# Reshaping a nanobody's interface with a helix-turn-helix protein

The target was a helix-turn-helix protein from Thermosporothrix, or possibly one domain of it.

Target sequence: MRTYTADITNRETQPLSRKAVQRSQITHYMKRHRLSIHTVAFVAGVPLMVVWRVQQGEPITKEHAHTIRFAFLCLTGVPYKGIFAVYPEERKGTR

Starting nanobody, numbered sequentially along the chain: EVQLVESGGGLVQPGGSLRLSCAASGRSVSDLDMAWYRQAPGKGRELVAGISRRGRITYADSVKGRFTISRDNAKNTLYLQMNSLRPEDTAVYYCAALDPLSGGDEYEEGDFRYYWGQGTLVTVSS

Predicted complex (target, then binder):
């Protein structure tokens, strides 16, 4: 019989992906402060889909990320210090 | 680095008016998302009013119609005009800013800068 610890290569218990980290951070923050995506989108002045993408850990523009971070601060008084996935920007000069 | 210095607080009677100023340095106020917060003794800090760098304004329900947030780009200053003051407006008022460019190229890593002033005390009392 094989007492196998190959399952200790559990990739899901290693450092979380950036997408998973953002989903956790956003979920915790929004639940703690009783925020809905509708309220955030309204205060931020961004399409609802943009806030939904943030909840899923999907990329948004850097401009939208700044705007949402400020909306969070306005709504709660508590800075959101987590990450946002953002699209690569040409300002970095990378191609 | 952004520095924020509040002024204009003081003692005022109920029904009175007061204008708070927040002088910014290090960045133009037109490039910052800025807000006024207040904190009464024994309470948490709460939003009073916010103004985004694009001019979108938000007020707390408790101050709508009485308070006005504005900024003067030439003086690099954020203002809060407070009218019809009530004793429950008594608090330390803080200027806050979020610099959208402070996160550098690692924005997806969550490296952001929030700036707070030292606060200015407003007391509304007979």
């Amino acid at each position: 019989m094989r007492t196998y610890t190959a399952d200790i290569t559990n990739r899901e218990t290693q450092p979380l992906s950036r997408k998973a980290v953002q989903r956790s951070q956003i979920t915790h923050y929004m639940k703690r402060h009783r925020l809905s995506i509708h309220t955030v989108a309204f205060v931020a002045g961004v399409p609802l889909m943009v806030v939904w993408r943030v909840q899923q850990g999907e990329p948004i523009t850097k401009e939208h990320a700044h705007t949402i971070r400020f909306a969070f601060l306005c709504l709660t008084g508590v800075p959101y210090k987590g990450i946002f996935a953002v699209y690569p920007e040409e300002r970095k000069g990378t191609r | 680095e952004v520095q924020l210095v509040e002024s204009g607080g003081g003692l005022v009677q109920p029904g009175g008016s007061l204008r708070l100023s927040c002088a910014a340095s290090g960045r133009s106020v037109s490039d910052l998302d800025m807000a006024w917060y207040r904190q009464a003794p024994g309470k948490g800090r709460e939003l009073v009013a916010g103004i985004s760098r694009r001019g979108r304004i938000t007020y707390a329900d408790s101050v709508k119609g009485r308070f006005t947030i504005s900024r003067d780009n030439a003086k690099n200053t954020l203002y809060l005009q407070m009218n019809s003051l009530r004793p429950e407006d008594t608090a330390v008022y803080y200027c806050a800013a979020l610099d959208p460019l402070s996160g550098g190229d690692e924005y997806e890593e969550g490296d952001f800068r929030y700036y707070w002033g030292q606060g200015t005390l407003v007391t509304v009392s007979s």

All structures and binding outcomes here were predicted by computation, and none was measured.

## CDR3 and its neighbours

The first variant changed E to Y at position 108, where the CDR3 glutamate had rested against target R18. Predicted binding was greatly improved, and this became the working design. Y108 kept that contact, reached target I83, F84 and A85, and hydrogen-bonded to the backbone of target K19. The ring probably covered a nonpolar patch that suited a carboxylate poorly. Elsewhere, binder R53 gained a hydrogen bond to target H66 and binder D105 a salt bridge to target R18, while binder Y107 stopped packing against target F84 and V86.

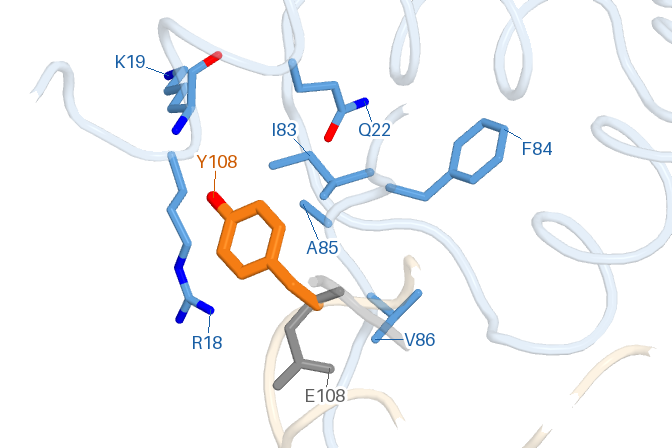
E to Y at position 108, with the old side chain gray, the new one orange, and target residues including R18, K19, I83 and F84 blue. Here and below, any dashes link polar atoms that lie close in one sampled model; a bond that most other predictions lack is treated as absent in the text.

The next variant combined G to Y at position 50, L to F at 98, F to N at 112 and Y to Q at 114. G50 had grazed target F70 and C74, L98 had touched target R69 and F70, F112 target H66 and R69, and Y114 target R69, L73, P79 and Y80. It was predicted to bind far worse and was dropped. The nanobody docked differently, with Y50, F98 and Q114 gathered around target F42 and V43, and N112 lacking a steady partner. The added rings may have crowded the original fit.

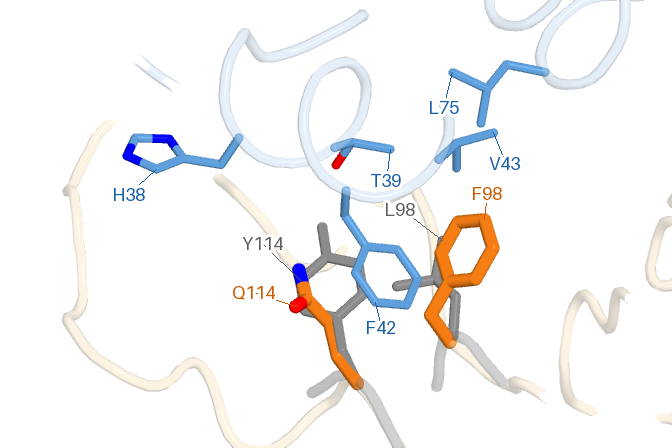
L to F at position 98 and Y to Q at 114 near target F42, V43 and L75, with the old binder overlaid on the new pose.

## Around target H66 and F70

Binder P100 lay against target H66. Changing P to R at position 100 was predicted to be very harmful, so proline stayed. Arginine still touched H66, while binder E109 exchanged contact with target K62 for a salt bridge to target R69. These contacts did not explain so large a loss, though proline's rigidity may have helped shape CDR3.

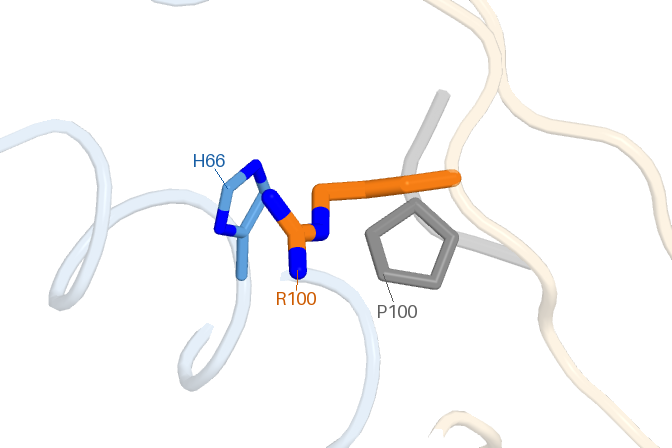
P to R at position 100, beside target H66.

In CDR1, D to S at position 33 shortened a side chain that leaned on target F70. Predicted binding was reduced, and the working design kept aspartate. S33 still met F70 and formed a hydrogen bond to target H66, but binder R53 lost its own bond to that histidine. The new bond may therefore have been a trade with no net benefit.

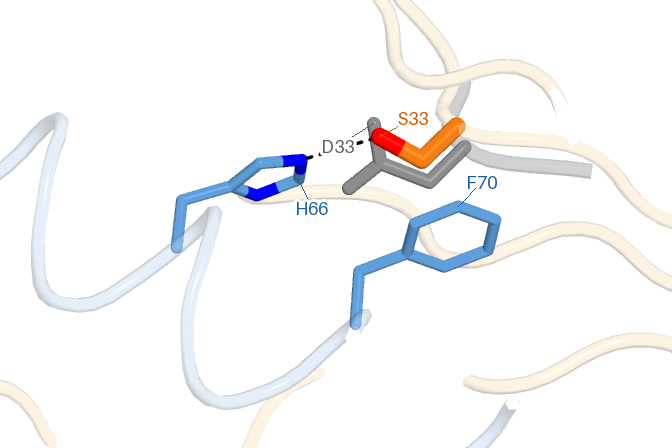
D to S at position 33, with target H66 and F70.

Another variant joined D to G at position 33, G to F at 50, S to I at 52 and Y to I at 107. The first three sites bordered target F70, while Y107 touched target P88 and shared a backbone hydrogen bond with target V86. It was far inferior by the predicted score and was discarded. The nanobody could not be placed reliably, leaving no contacts to explain the loss.

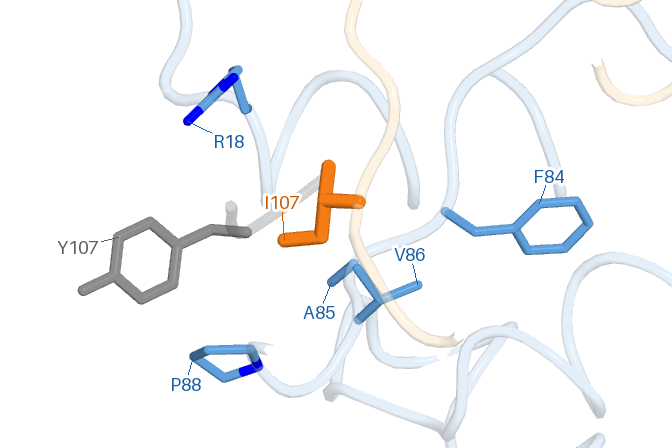
Y to I at position 107, overlaid on the earlier pose near target F84, V86 and P88.

## CDR2 and CDR3 together

R to G at position 54 was tried with P to L at 100, Y to G at 108 and E to D at 109. R54 had formed a salt bridge with target E63, P100 had touched target H66, and Y108 had covered the patch around target I83. E109 had hydrogen-bonded to target H66 and F84. The combination was predicted to impair binding severely and was not kept. The pose shifted, both binder salt bridges to E63 vanished, and G108 and D109 only skimmed the target. Two new glycines plausibly removed useful side chains while loosening the loops.

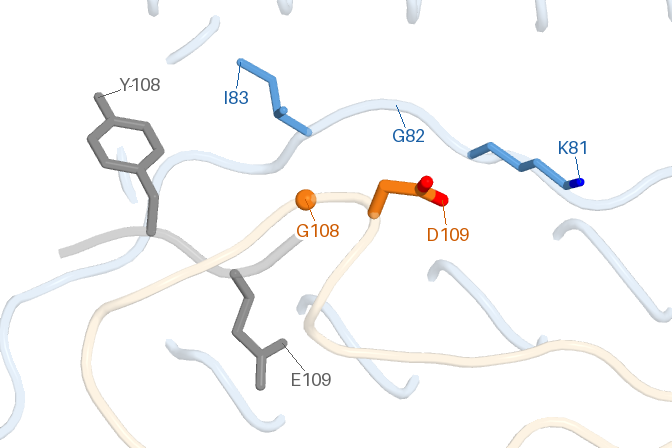
Y to G at position 108 and E to D at 109 near target K81, G82 and I83, with the old binder overlaid on the new pose.

Next came S to F at position 52, E to D at 109, F to A at 112 and Y to L at 114. S52 had touched only target F70, E109 had met target K62, H66, F84 and V86, and F112 and Y114 had both lain against target R69. This variant was predicted to bind better and became the working design. F52 spread across target V43, A44, T67, F70 and A71, and binder T58 gained contact with target V43 and C74. D109 kept the hydrogen bonds to H66 and F84, A112 scarcely reached R69, and L114 retained target L73 and P79. Filling the largely nonpolar site at position 52 may have outweighed the trimmed CDR3 contacts, although this variant alone could not assign credit.

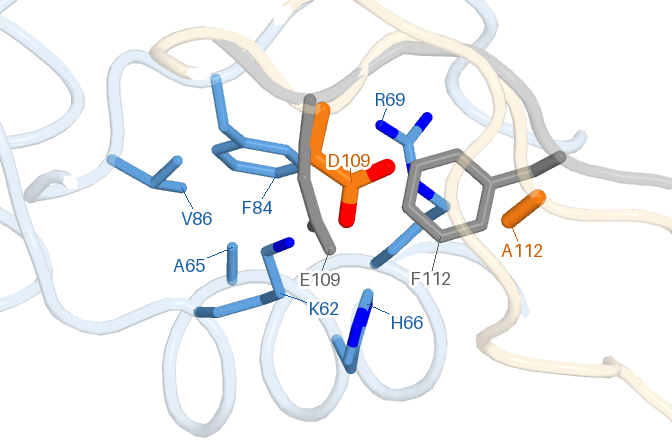
E to D at position 109 and F to A at 112, near target K62, H66, R69 and F84.

## CDR2 against the target helices

F to H at position 52 put a smaller, polar ring into the site lined by target V43, A44, T67, F70 and A71. Predicted binding was sharply reduced, and phenylalanine stayed. H52 touched and hydrogen-bonded to T67 but lost the rest of the site. A polar bond was apparently a poor substitute for broad hydrophobic packing.

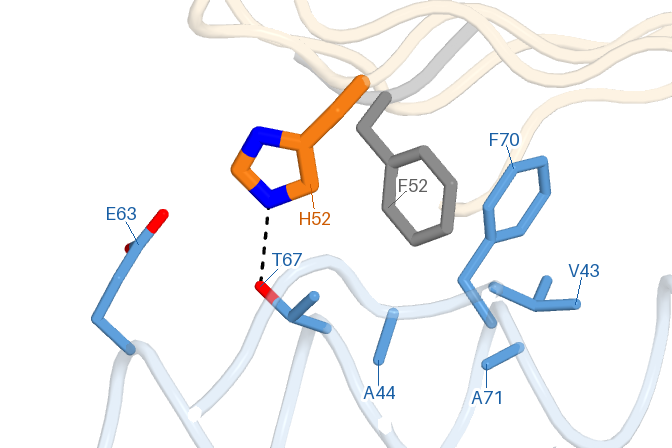
F to H at position 52, among target V43, A44, T67, F70 and A71.

Binder R56 hydrogen-bonded to the backbones of target F42 and V43 and lay along target A44 and G45. With R to K at position 56, the nanobody was predicted to bind worse, so arginine was retained. Lysine preserved the charge and the V43 bond but missed F42. Arginine's branched tip was probably better shaped to bridge neighbouring backbone carbonyls at a helix end.

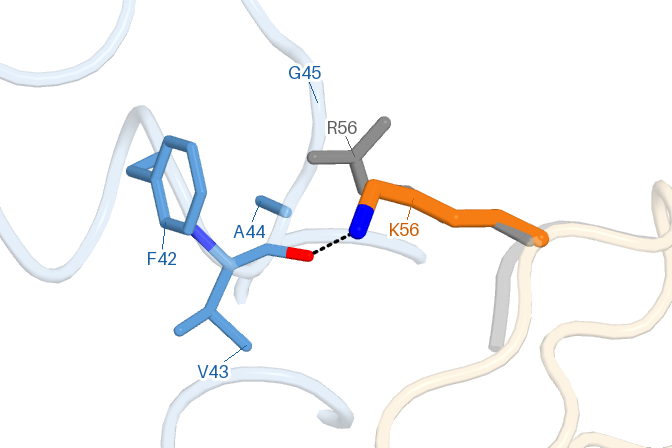
R to K at position 56, beside target F42, V43, A44 and G45.

R to Y at position 53 replaced a residue that paired with target E63 and touched target H66. The change was predicted to be harmful and was left out. Y53 made a hydrogen bond to E63 and no longer packed against H66. A neutral hydroxyl likely complemented the acid less well than a positive charge.

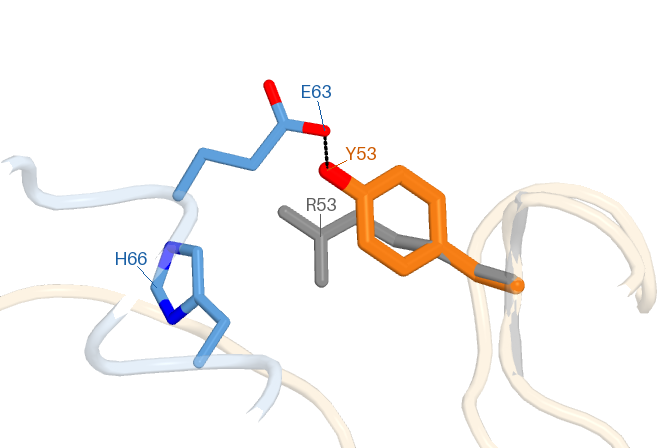
R to Y at position 53, with target E63 and H66.

## Contacts with the target's helices and loops

R to S at position 53 was then paired with D to Y at 105. The old residues had formed salt bridges with target E63 and R18, respectively. Predicted binding was greatly reduced, and neither change was kept. S53 had no lasting contact, and Y105 only brushed target V86, Y87 and E89. Losing both charge pairs was a likely cause, though their shares could not be separated.

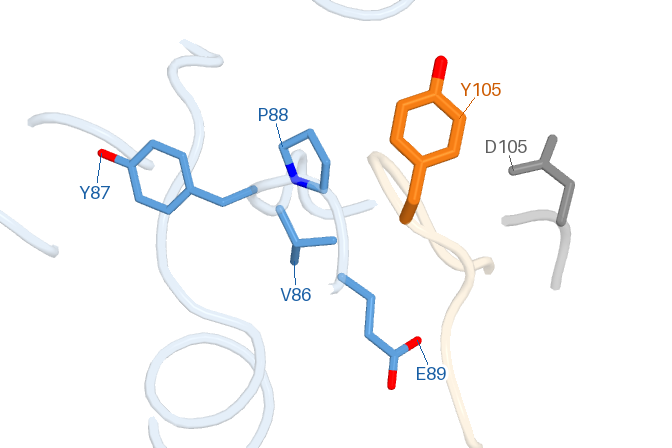
D to Y at position 105 near target V86, Y87 and E89, with the old binder overlaid on the new pose.

Another pair was D to S at position 33 and Y to P at 108. D33 had rested on target F70, and Y108 on target R18, I83, F84 and A85. The pair was predicted to improve binding, and both entered the working design. S33 again bonded to target H66, binder L98 gained contact with that histidine, and P108 touched only I83.

Serine alone had been predicted to be harmful, but by now binder R53 had already lost its bond to H66, so S33 may have added a bond without displacing one. Proline may also have stiffened CDR3. Neither change was tested alone in this setting, so the gain belonged to the pair.

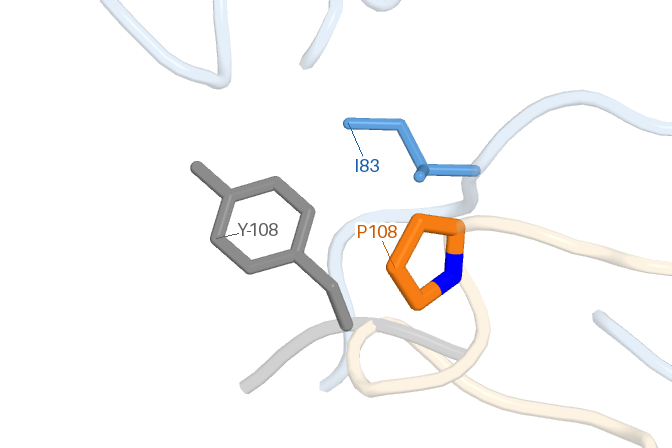
Y to P at position 108 beside target I83, with the old binder overlaid on the new pose.

## In and around the centre of the interface

I to Y at position 51 altered a CDR2 residue that had only glancing contact with target F70. The variant was predicted to bind much worse and was set aside. No dependable pose emerged. This position usually points into a nanobody's own core, so tyrosine may have disturbed the support beneath binder F52.

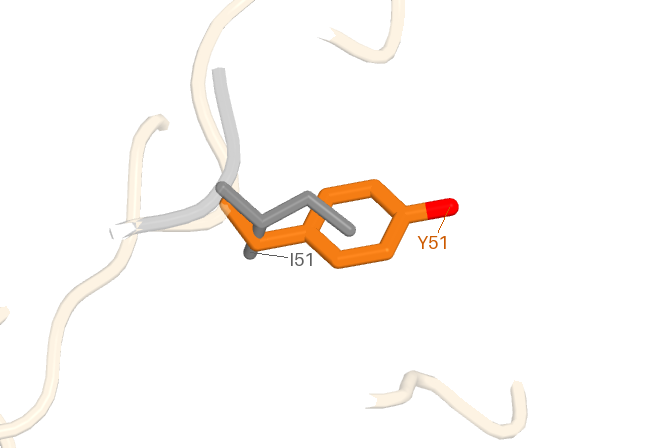
I to Y at position 51, overlaid on the earlier pose, with no target residue near enough to draw.

A further variant combined T to M at position 58, L to G at 98, G to L at 110 and D to S at 111. T58 had touched target C74, and L98 target H66, R69 and F70. G110 had no regular partner, and D111 had formed a salt bridge with target K81. The set was predicted to be very harmful and was rejected. In a shifted pose, M58 met target V43, the other three changed residues held no stable contacts, and binder Y37 lost its bond to the backbone of target L73. Removing the central leucine and a charge pair may have unseated the nanobody.

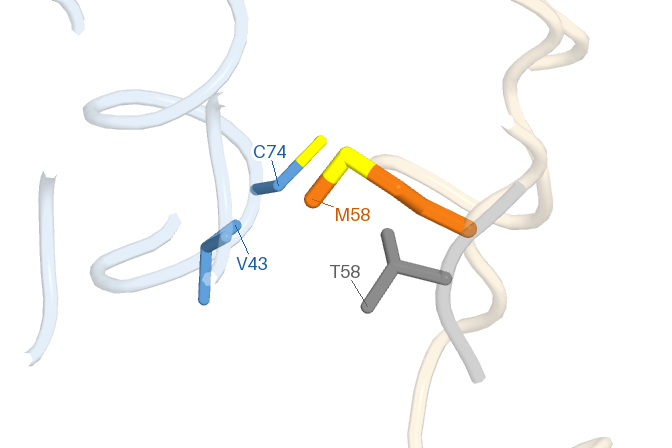
T to M at position 58, with target V43 and C74.

R to F at position 56 and L to Y at 98 introduced rings where arginine had bonded to the backbones of target F42 and V43, and leucine had met target H66, R69 and F70. Predicted binding was heavily reduced, so the working design stood. No trustworthy pose was obtained. Phenylalanine could not supply arginine's hydrogen bonds and tyrosine may have been too bulky, but both explanations were conjecture.

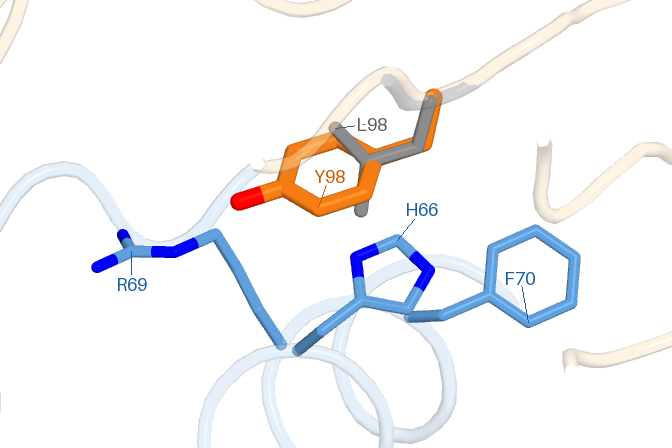
L to Y at position 98, overlaid on the earlier pose near target H66, R69 and F70.

A to W at position 35 came with T to M at 58, P to L at 100 and P to E at 108. The old residues had touched target F70, C74, H66 and I83, respectively. This variant was far inferior by the computed score and was not carried forward. Its placement was too uncertain to interpret. Tryptophan may have overfilled the space beside F70, and removing both prolines may have slackened CDR3.

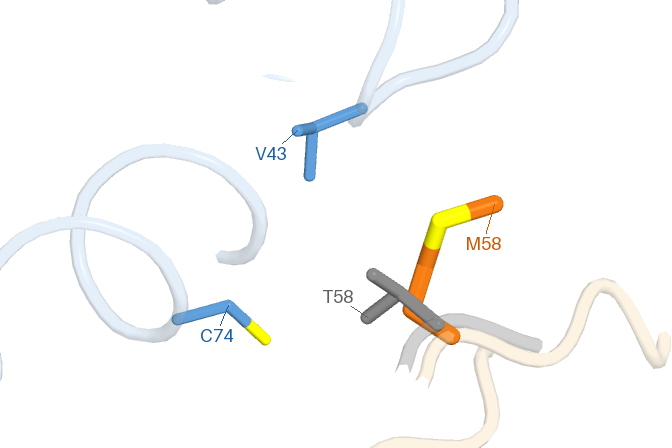
T to M at position 58, overlaid on the earlier pose near target V43 and C74.

F to L at position 52 exchanged the ring touching target V43, A44, T67, F70 and A71 for a smaller, branched hydrophobic group. This was predicted to impair binding greatly, and F52 remained. There was no reliable pose to inspect. Taken with the histidine result, it suggested that the site needed a large, flat, nonpolar surface, and that hydrophobicity alone was insufficient.

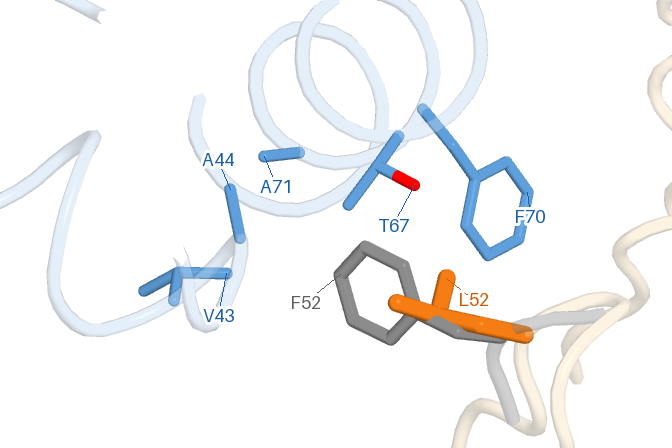
F to L at position 52, with target V43, A44, T67, F70 and A71.

## The interface as a whole

The best design carried D to S at position 33, S to F at 52, E to P at 108 (by way of Y), E to D at 109, F to A at 112 and Y to L at 114. It was predicted to bind far better than the starting nanobody, with a confidently modelled interface.

Final sequence: EVQLVESGGGLVQPGGSLRLSCAASGRSVSDLSMAWYRQAPGKGRELVAGIFRRGRITYADSVKGRFTISRDNAKNTLYLQMNSLRPEDTAVYYCAALDPLSGGDEYPDGDARLYWGQGTLVTVSS

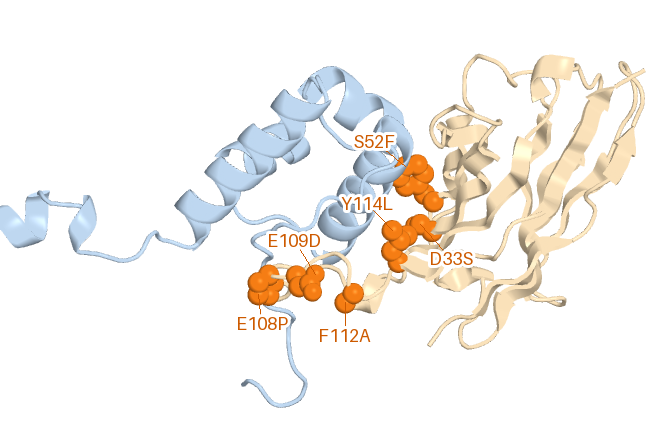
The whole final complex, with the target pale blue, the binder pale orange and side chains that differ from the start as orange spheres.

The predictions favored a closely fitted nonpolar centre around target F70, with phenylalanine at binder position 52, leucine at 98 and a small residue at 35. Beside target H66 they favored proline at 100, while serine at 33 depended on its setting. Around this centre, they favored arginine at 53 for target E63 and at 56 for the backbones of target F42 and V43. The best design also kept salt bridges from binder R54 to target E63 and binder D111 to target K81, though neither was tested alone. Near target I83, tyrosine and proline at 108 each appeared in an improved design.

The predictions disfavored histidine or leucine at 52, tyrosine at 51 or 53, lysine at 56 and arginine at 100. They also went against combinations that put large rings at 35, 50 or 98, removed charge pairs, or cut contacting side chains down to glycine.